# Designing a minibinder against acylphosphatase

Target, a bacterial acylphosphatase: MIVHGRVQGVGFRDWTQRMAQSHGVSGWCRNRRDQTVEISVSGNREAVEAFRDEVENGPSMAKVERVEASESEERHSGAFEIRPTA

Starting binder: SAERRERRLRLLERVLRRVAGEGVPAEVVSALAEAVRRGAPEPELRRAVERLAPHLDPARVERLRSAVEFAAAEPDPNRRAFAFLRFLLANQ

Predicted structure:
């Protein structure tokens, strides 16, 4: 997923990590230099669906304008992580 | 958007049917799903859960009651469905 809008510098990645943990999904998120947030996620299908729906809505401190979703072959396990900016 | 809200309702129904099992009438499940999607007040959510109770074992009823309590703690009605789903899916 690539998340567009006012999503950097507003606590969005920390919020995303908390939501991933609450939904029981694994993966990571990071800022991109084009002002977007990249998210890669794996888990139970319904948990991933619910997580994506919540990210599309966003937290009150951010403004999610658009989400580009794509399938990934990357599989994740363990805790959802915040990675360095790419 | 209306499409996102409709997807959320269908997700709520799928999750609730899985939690409730086979013996619950579809209209009772759908009524709870719609109330959650709307962000209905806690008393309405509790009443909707109690309509499922005659069809469920006590552990499933208690799980649904706890999900309602967790969702009702969310002060923004527009975010209650997210909280409800987070609670139910966290134990999968």
């Amino acid at each position: 997923m690539i998340v567009h809008g006012r999503v950097q510098g507003v606590g969005f990645r920390d919020w995303t990590q908390r939501m991933a943990q609450s939904h029981g999904v694994s993966g990571w998120c990071r800022n991109r230099r084009d002002q977007t947030v990249e998210i890669s996620v794996s888990g139970n299908r319904e948990a991933v669906e619910a997580f994506r729906d919540e990210v599309e809505n966003g937290p009150s401190m951010a403004k999610v304008e658009r989400v580009e979703a794509s399938e990934s072959e990357e599989r994740h396990s363990g805790a959802f992580e915040i990675r360095p900016t790419a | 958007s209306a499409e996102r809200r409709e997807r959320r309702l269908r997700l709520l129904e799928r999750v609730l049917r899985r939690v409730a099992g086979e013996g619950v009438p579809a209209e009772v499940v759908s009524a709870l799903a719609e109330a959650v999607r709307r962000g209905a007040p806690e008393p309405e959510l509790r009443r909707a859960v109690e309509r499922l109770a005659p069809h469920l074992d006590p552990a499933r009823v208690e799980r649904l009651r706890s999900a309602v309590e967790f969702a009702a703690a969310e002060p923004d009605p527009n975010r209650r469905a997210f909280a409800f789903l987070r609670f139910l899916l966290a134990n999968q």

All structures and binding effects described here were predicted, not measured, and may be mistaken.

1. The binder mutation R79E came out far behind the starting design in the prediction. R79, on helix 5, had hydrogen-bonded to the backbone of target G58 and rested against P59 in the same loop. Glutamate cannot donate that bond and brings negative charge toward an acidic surface, which may explain why the mutant could not be placed reliably on the target. The starting design remained the parent sequence.

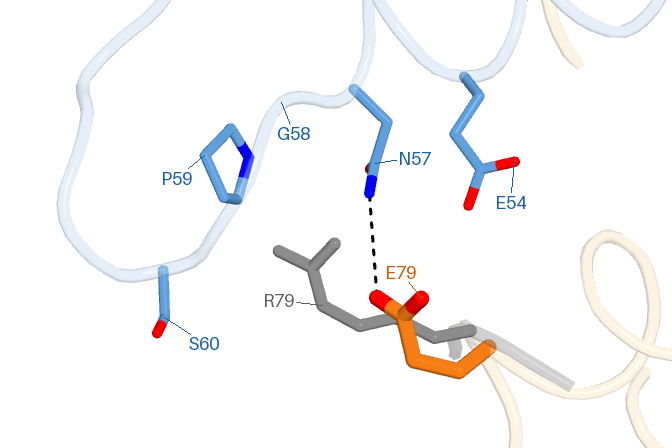
Binder mutation R79E near target E54, N57, G58, P59 and S60, with the old side chain in gray, the new one in orange and target residues in blue. In every panel, a dashed line is a polar contact in that particular model; only those that persist from model to model count as bonds in the text.

2. R14F, on binder helix 1, finished about level with the parent sequence and was not kept. The arginine had formed a salt bridge with target E49, whereas the phenylalanine lay against target E46. The new packing may have roughly offset the lost charge pair.

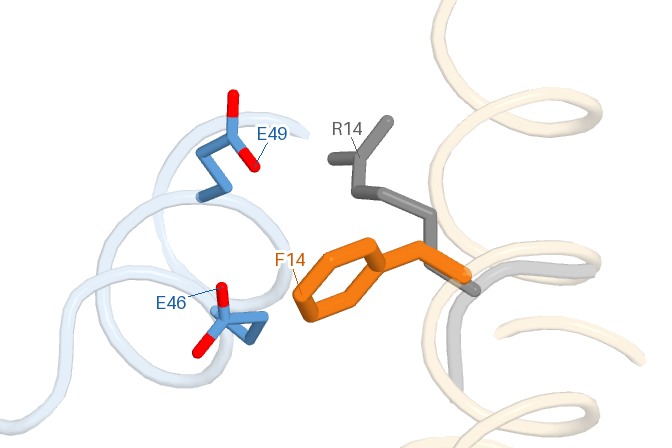
Binder mutation R14F beside target E46 and E49.

3. Together, R4N and R8N put the binder far behind in the prediction. These helix 1 arginines had formed salt bridges with target E56 and D53, respectively, and without them no convincing binding mode emerged. Short, neutral asparagines probably could not replace their reach and charge, although the loss could not be assigned to either mutation alone.

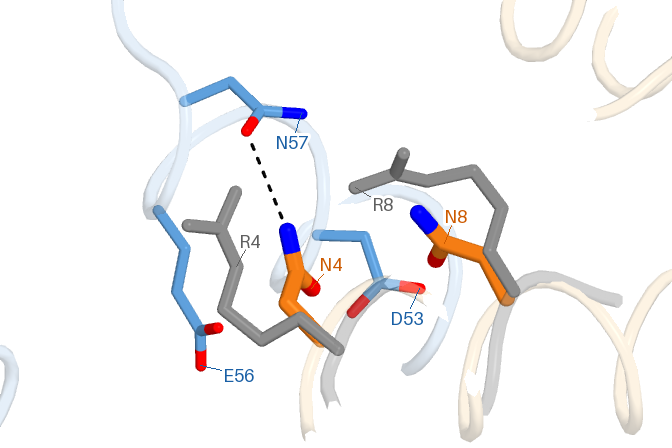
Binder mutations R4N and R8N with target D53, E56 and N57.

4. The mutant carrying R14K and R79E also fell far behind. In the parent sequence, R14 had paired with target E49 and R79 had held the target loop at G58 and P59; the mutant's placement was uncertain. Since R79E had done similar damage alone, this said little about lysine at position 14.

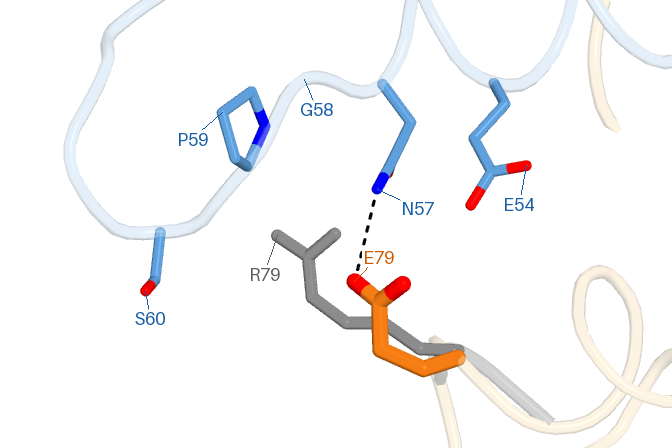
The R79E mutation of the double mutant, with target E54, N57, G58, P59 and S60.

5. L89V, on binder helix 5, came out ahead in the prediction. Leucine had leaned only on target E46, while valine kept that contact and added target H23, A47 and A50. The compact, branched side chain seemed to fit this patch more snugly. This mutant became the parent sequence.

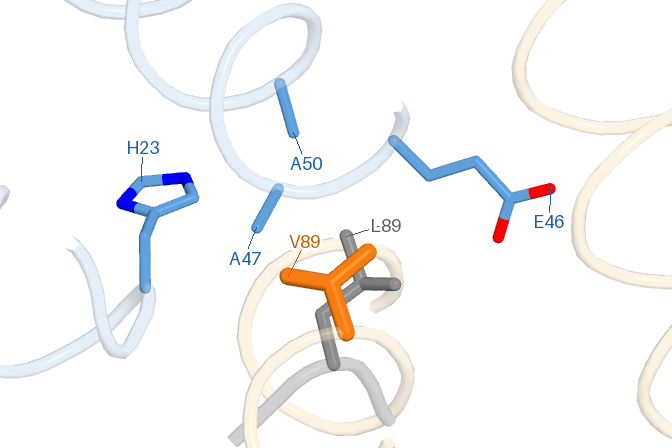
Binder mutation L89V among target H23, E46, A47 and A50.

6. With R8L, the binder dropped far behind the new parent sequence. The salt bridge to target D53 gave way to a leucine that only grazed it. Binder R7 picked up a bridge to D53 and binder R79 gained contact with target P59, but binder V89 lost its contact with target E46. These rearrangements apparently did not make up for the arginine in this sequence.

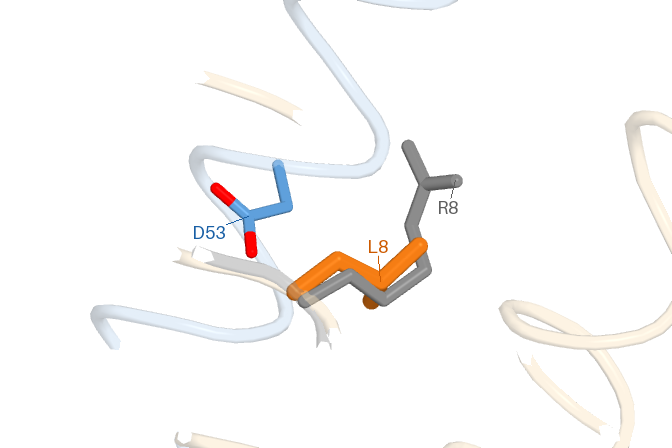
Binder mutation R8L next to target D53.

7. F82N moved the design ahead and was carried forward. The phenylalanine on helix 5 had lain against target D53, E54 and N57, a very polar setting for an aromatic ring. Asparagine still touched E54 but hydrogen-bonded to D53 and N57, probably a better chemical match. Binder R4 also gained a salt bridge with target D53 and hydrogen bonds to that residue's backbone and to N57.

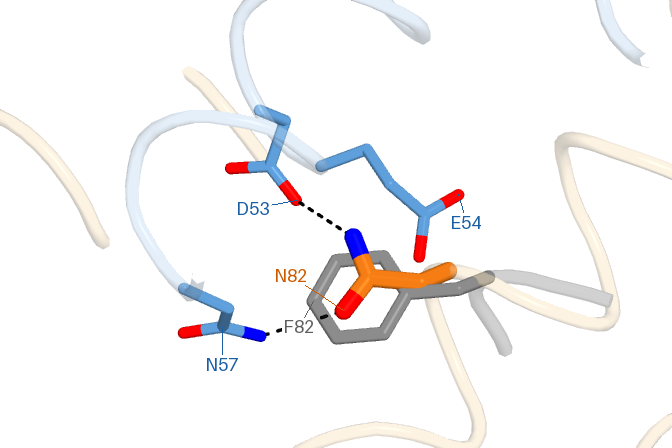
Binder mutation F82N with target D53, E54 and N57.

8. The prediction placed R4Q behind the parent sequence. Glutamine still hydrogen-bonded to target D53 and N57 and touched E56, but lacked the arginine's salt bridges to D53 and E56. Target N57 also gained a hydrogen bond from binder R8 and lost a backbone hydrogen bond with binder N78. Polarity without charge appeared to be only a partial substitute at position 4.

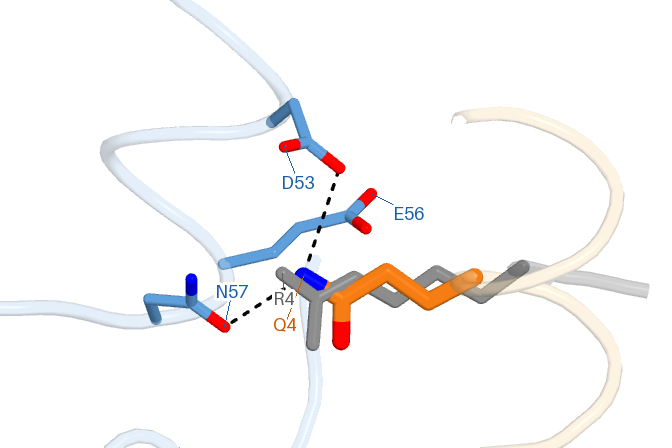
Binder mutation R4Q beside target D53, E56 and N57.

9. N78R combined with R86Y, both on helix 5, came out far behind. Binder N78 had shared a backbone hydrogen bond with target N57, while binder R86 had bridged to target E54 and rested on S22 and H23. The mutant yielded no trustworthy arrangement of the two proteins. Losing the E54 salt bridge was a plausible cause, but the mutations were not tested separately.

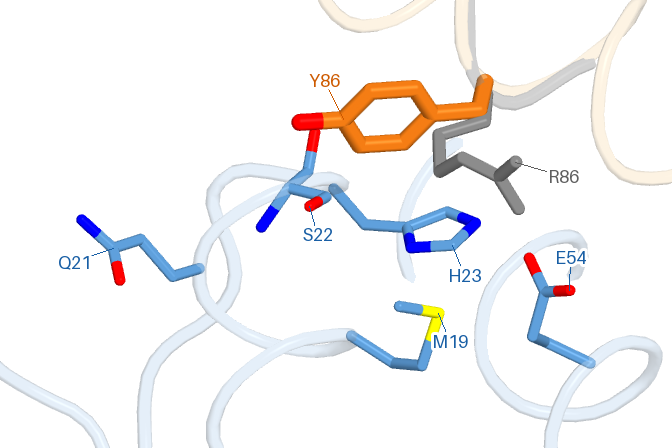
Binder mutation R86Y, with the mutant overlaid on the parent sequence's pose, near target M19, Q21, S22, H23 and E54.

10. R4E left the binder far behind in the prediction. The arginine's salt bridges and hydrogen bonds to target D53, E56 and N57 disappeared, and the glutamate sat against the negatively charged E56. Binder V89 also lost touch with target H23. The order at position 4, positive ahead of neutral ahead of negative, suggested that charge mattered there.

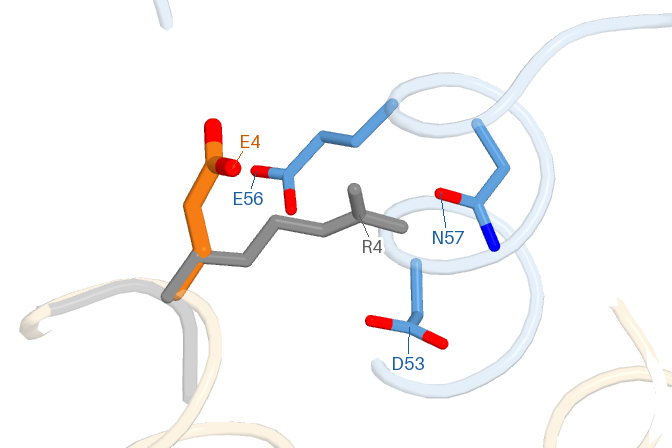
Binder mutation R4E with target D53, E56 and N57.

11. Pairing R8L with R18K brought the design out ahead, and both mutations entered the parent sequence. L8 lay against target D53 without the former salt bridge, while K18 kept the bridge to target E46 but not the arginine's packing. Binder R14 gained a bridge to E46, and binder L85 met target A50. R8L had fared very differently in mutant 6, but binder R4 and N82 had since engaged D53, perhaps making R8 dispensable. R18K might instead have supplied the benefit, and this mutant could not distinguish the two explanations.

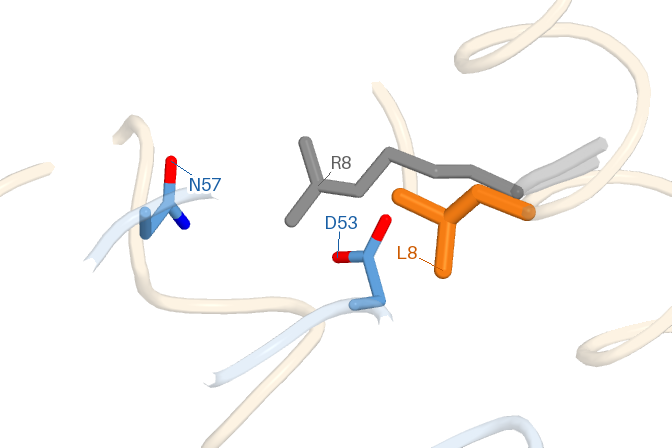
The R8L mutation of the double mutant, near target D53 and N57.

12. V89R came out ahead in the prediction and was retained. By this stage the valine touched only target H23. Arginine preserved that contact and added a hydrogen bond to the H23 backbone. That bond may have helped, as may an extra positive charge facing a largely acidic site.

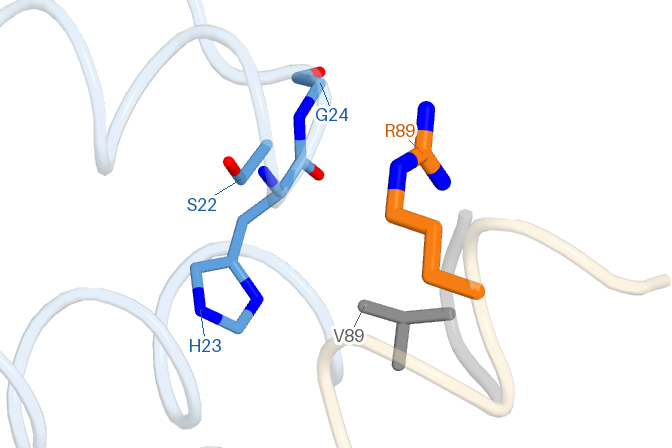
Binder mutation V89R beside target S22, H23 and G24.

13. The R89W mutant finished behind the parent sequence. Like arginine, tryptophan rested on target H23 and hydrogen-bonded to its backbone, and it also reached target G24, N44 and A47. The contacts therefore did not explain the setback, though the lost positive charge may have contributed.

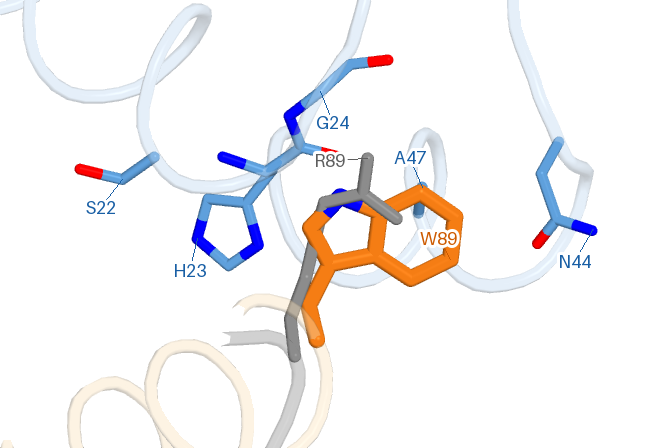
Binder mutation R89W among target S22, H23, G24, N44 and A47.

14. N78E landed far behind in the prediction. The backbone hydrogen bond with target N57 was lost, the glutamate found no lasting partner, and the binder shifted on the target. Repulsion from the acidic site was one possible reason.

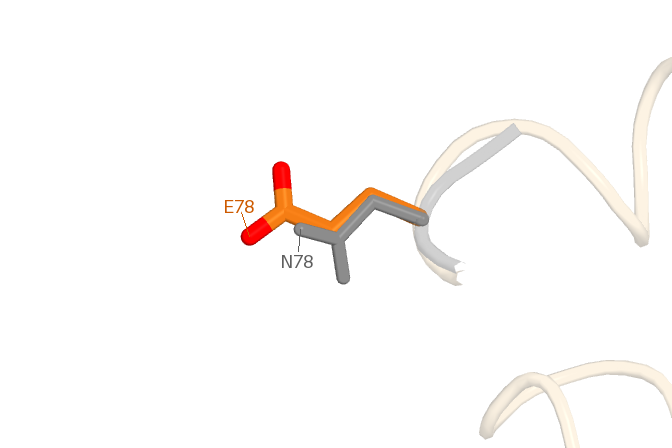
Binder mutation N78E, with the previous binder overlaid on the new pose and no target residue near enough to be drawn.

15. L11H together with R89Y came out far behind. Binder L11, on helix 1, had nestled against target E46, E49 and A50, and binder R89 had held target H23. No dependable complex was modelled for the mutant. A polar histidine may have spoiled the leucine's fit, and tyrosine removed a positive charge, but their separate effects remained unknown.

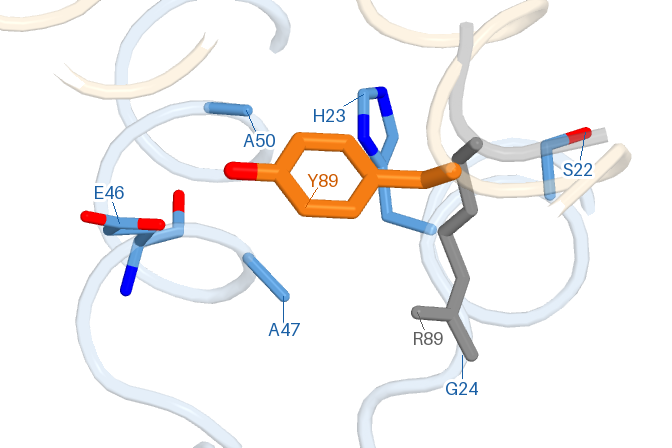
The R89Y mutation of the double mutant, with target S22, H23, G24, E46, A47 and A50.

16. R86N put the design far behind the parent sequence. The arginine had stretched along target S22 and H23 and formed a salt bridge with E54, and without it the binder had no well-defined position. Asparagine probably lacked both the length and the charge for this role, a reading consistent with the loss of R86 in mutant 9.

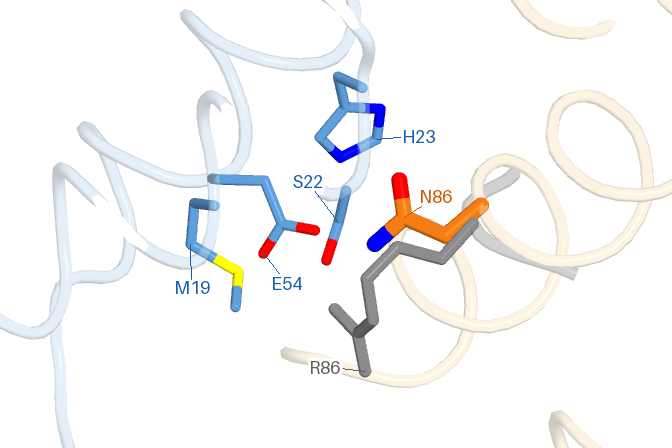
Binder mutation R86N, with the mutant overlaid on the parent sequence's pose, near target M19, S22, H23 and E54.

The best design overall was mutant 12, which differed from the start by R8L, R18K, F82N and L89R. It came out far ahead of the starting binder in the prediction, with a confidently modelled interface.

Final binder: SAERRERLLRLLERVLRKVAGEGVPAEVVSALAEAVRRGAPEPELRRAVERLAPHLDPARVERLRSAVEFAAAEPDPNRRANAFLRFLRANQ

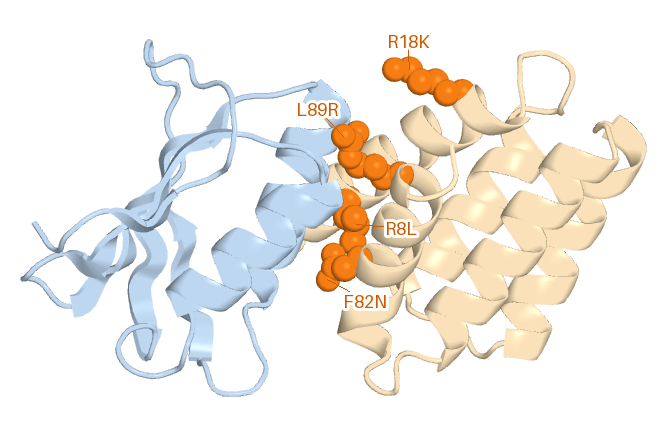
The whole final complex, with the target in pale blue, the binder in pale orange and side chains that differ from the start as orange spheres.

The predictions favored a binder that presented positive side chains from helices 1 and 5 to the target's acidic E46, E49, D53, E54 and E56. On helix 1, arginine was preferred at position 4, where it engaged target D53, E56 and N57. Binder R7, R14 and K18 supplied further salt bridges, although position 14 tolerated phenylalanine, and L11 and V15 provided nonpolar packing. Leucine at position 8 was favored only in a sequence that also carried N82 and K18.

On helix 5, the favored side chains were asparagines at 78 and 82 near target N57, arginine at 79 for the target G58 backbone, arginine at 86 for target E54, and arginine at 89 for target H23. The changes to avoid, according to the predictions, were glutamate at binder positions 4, 78 or 79, loss of the arginine at 4 or 86, and an aromatic ring in place of N82 or R89, even where the ring touched more of the target.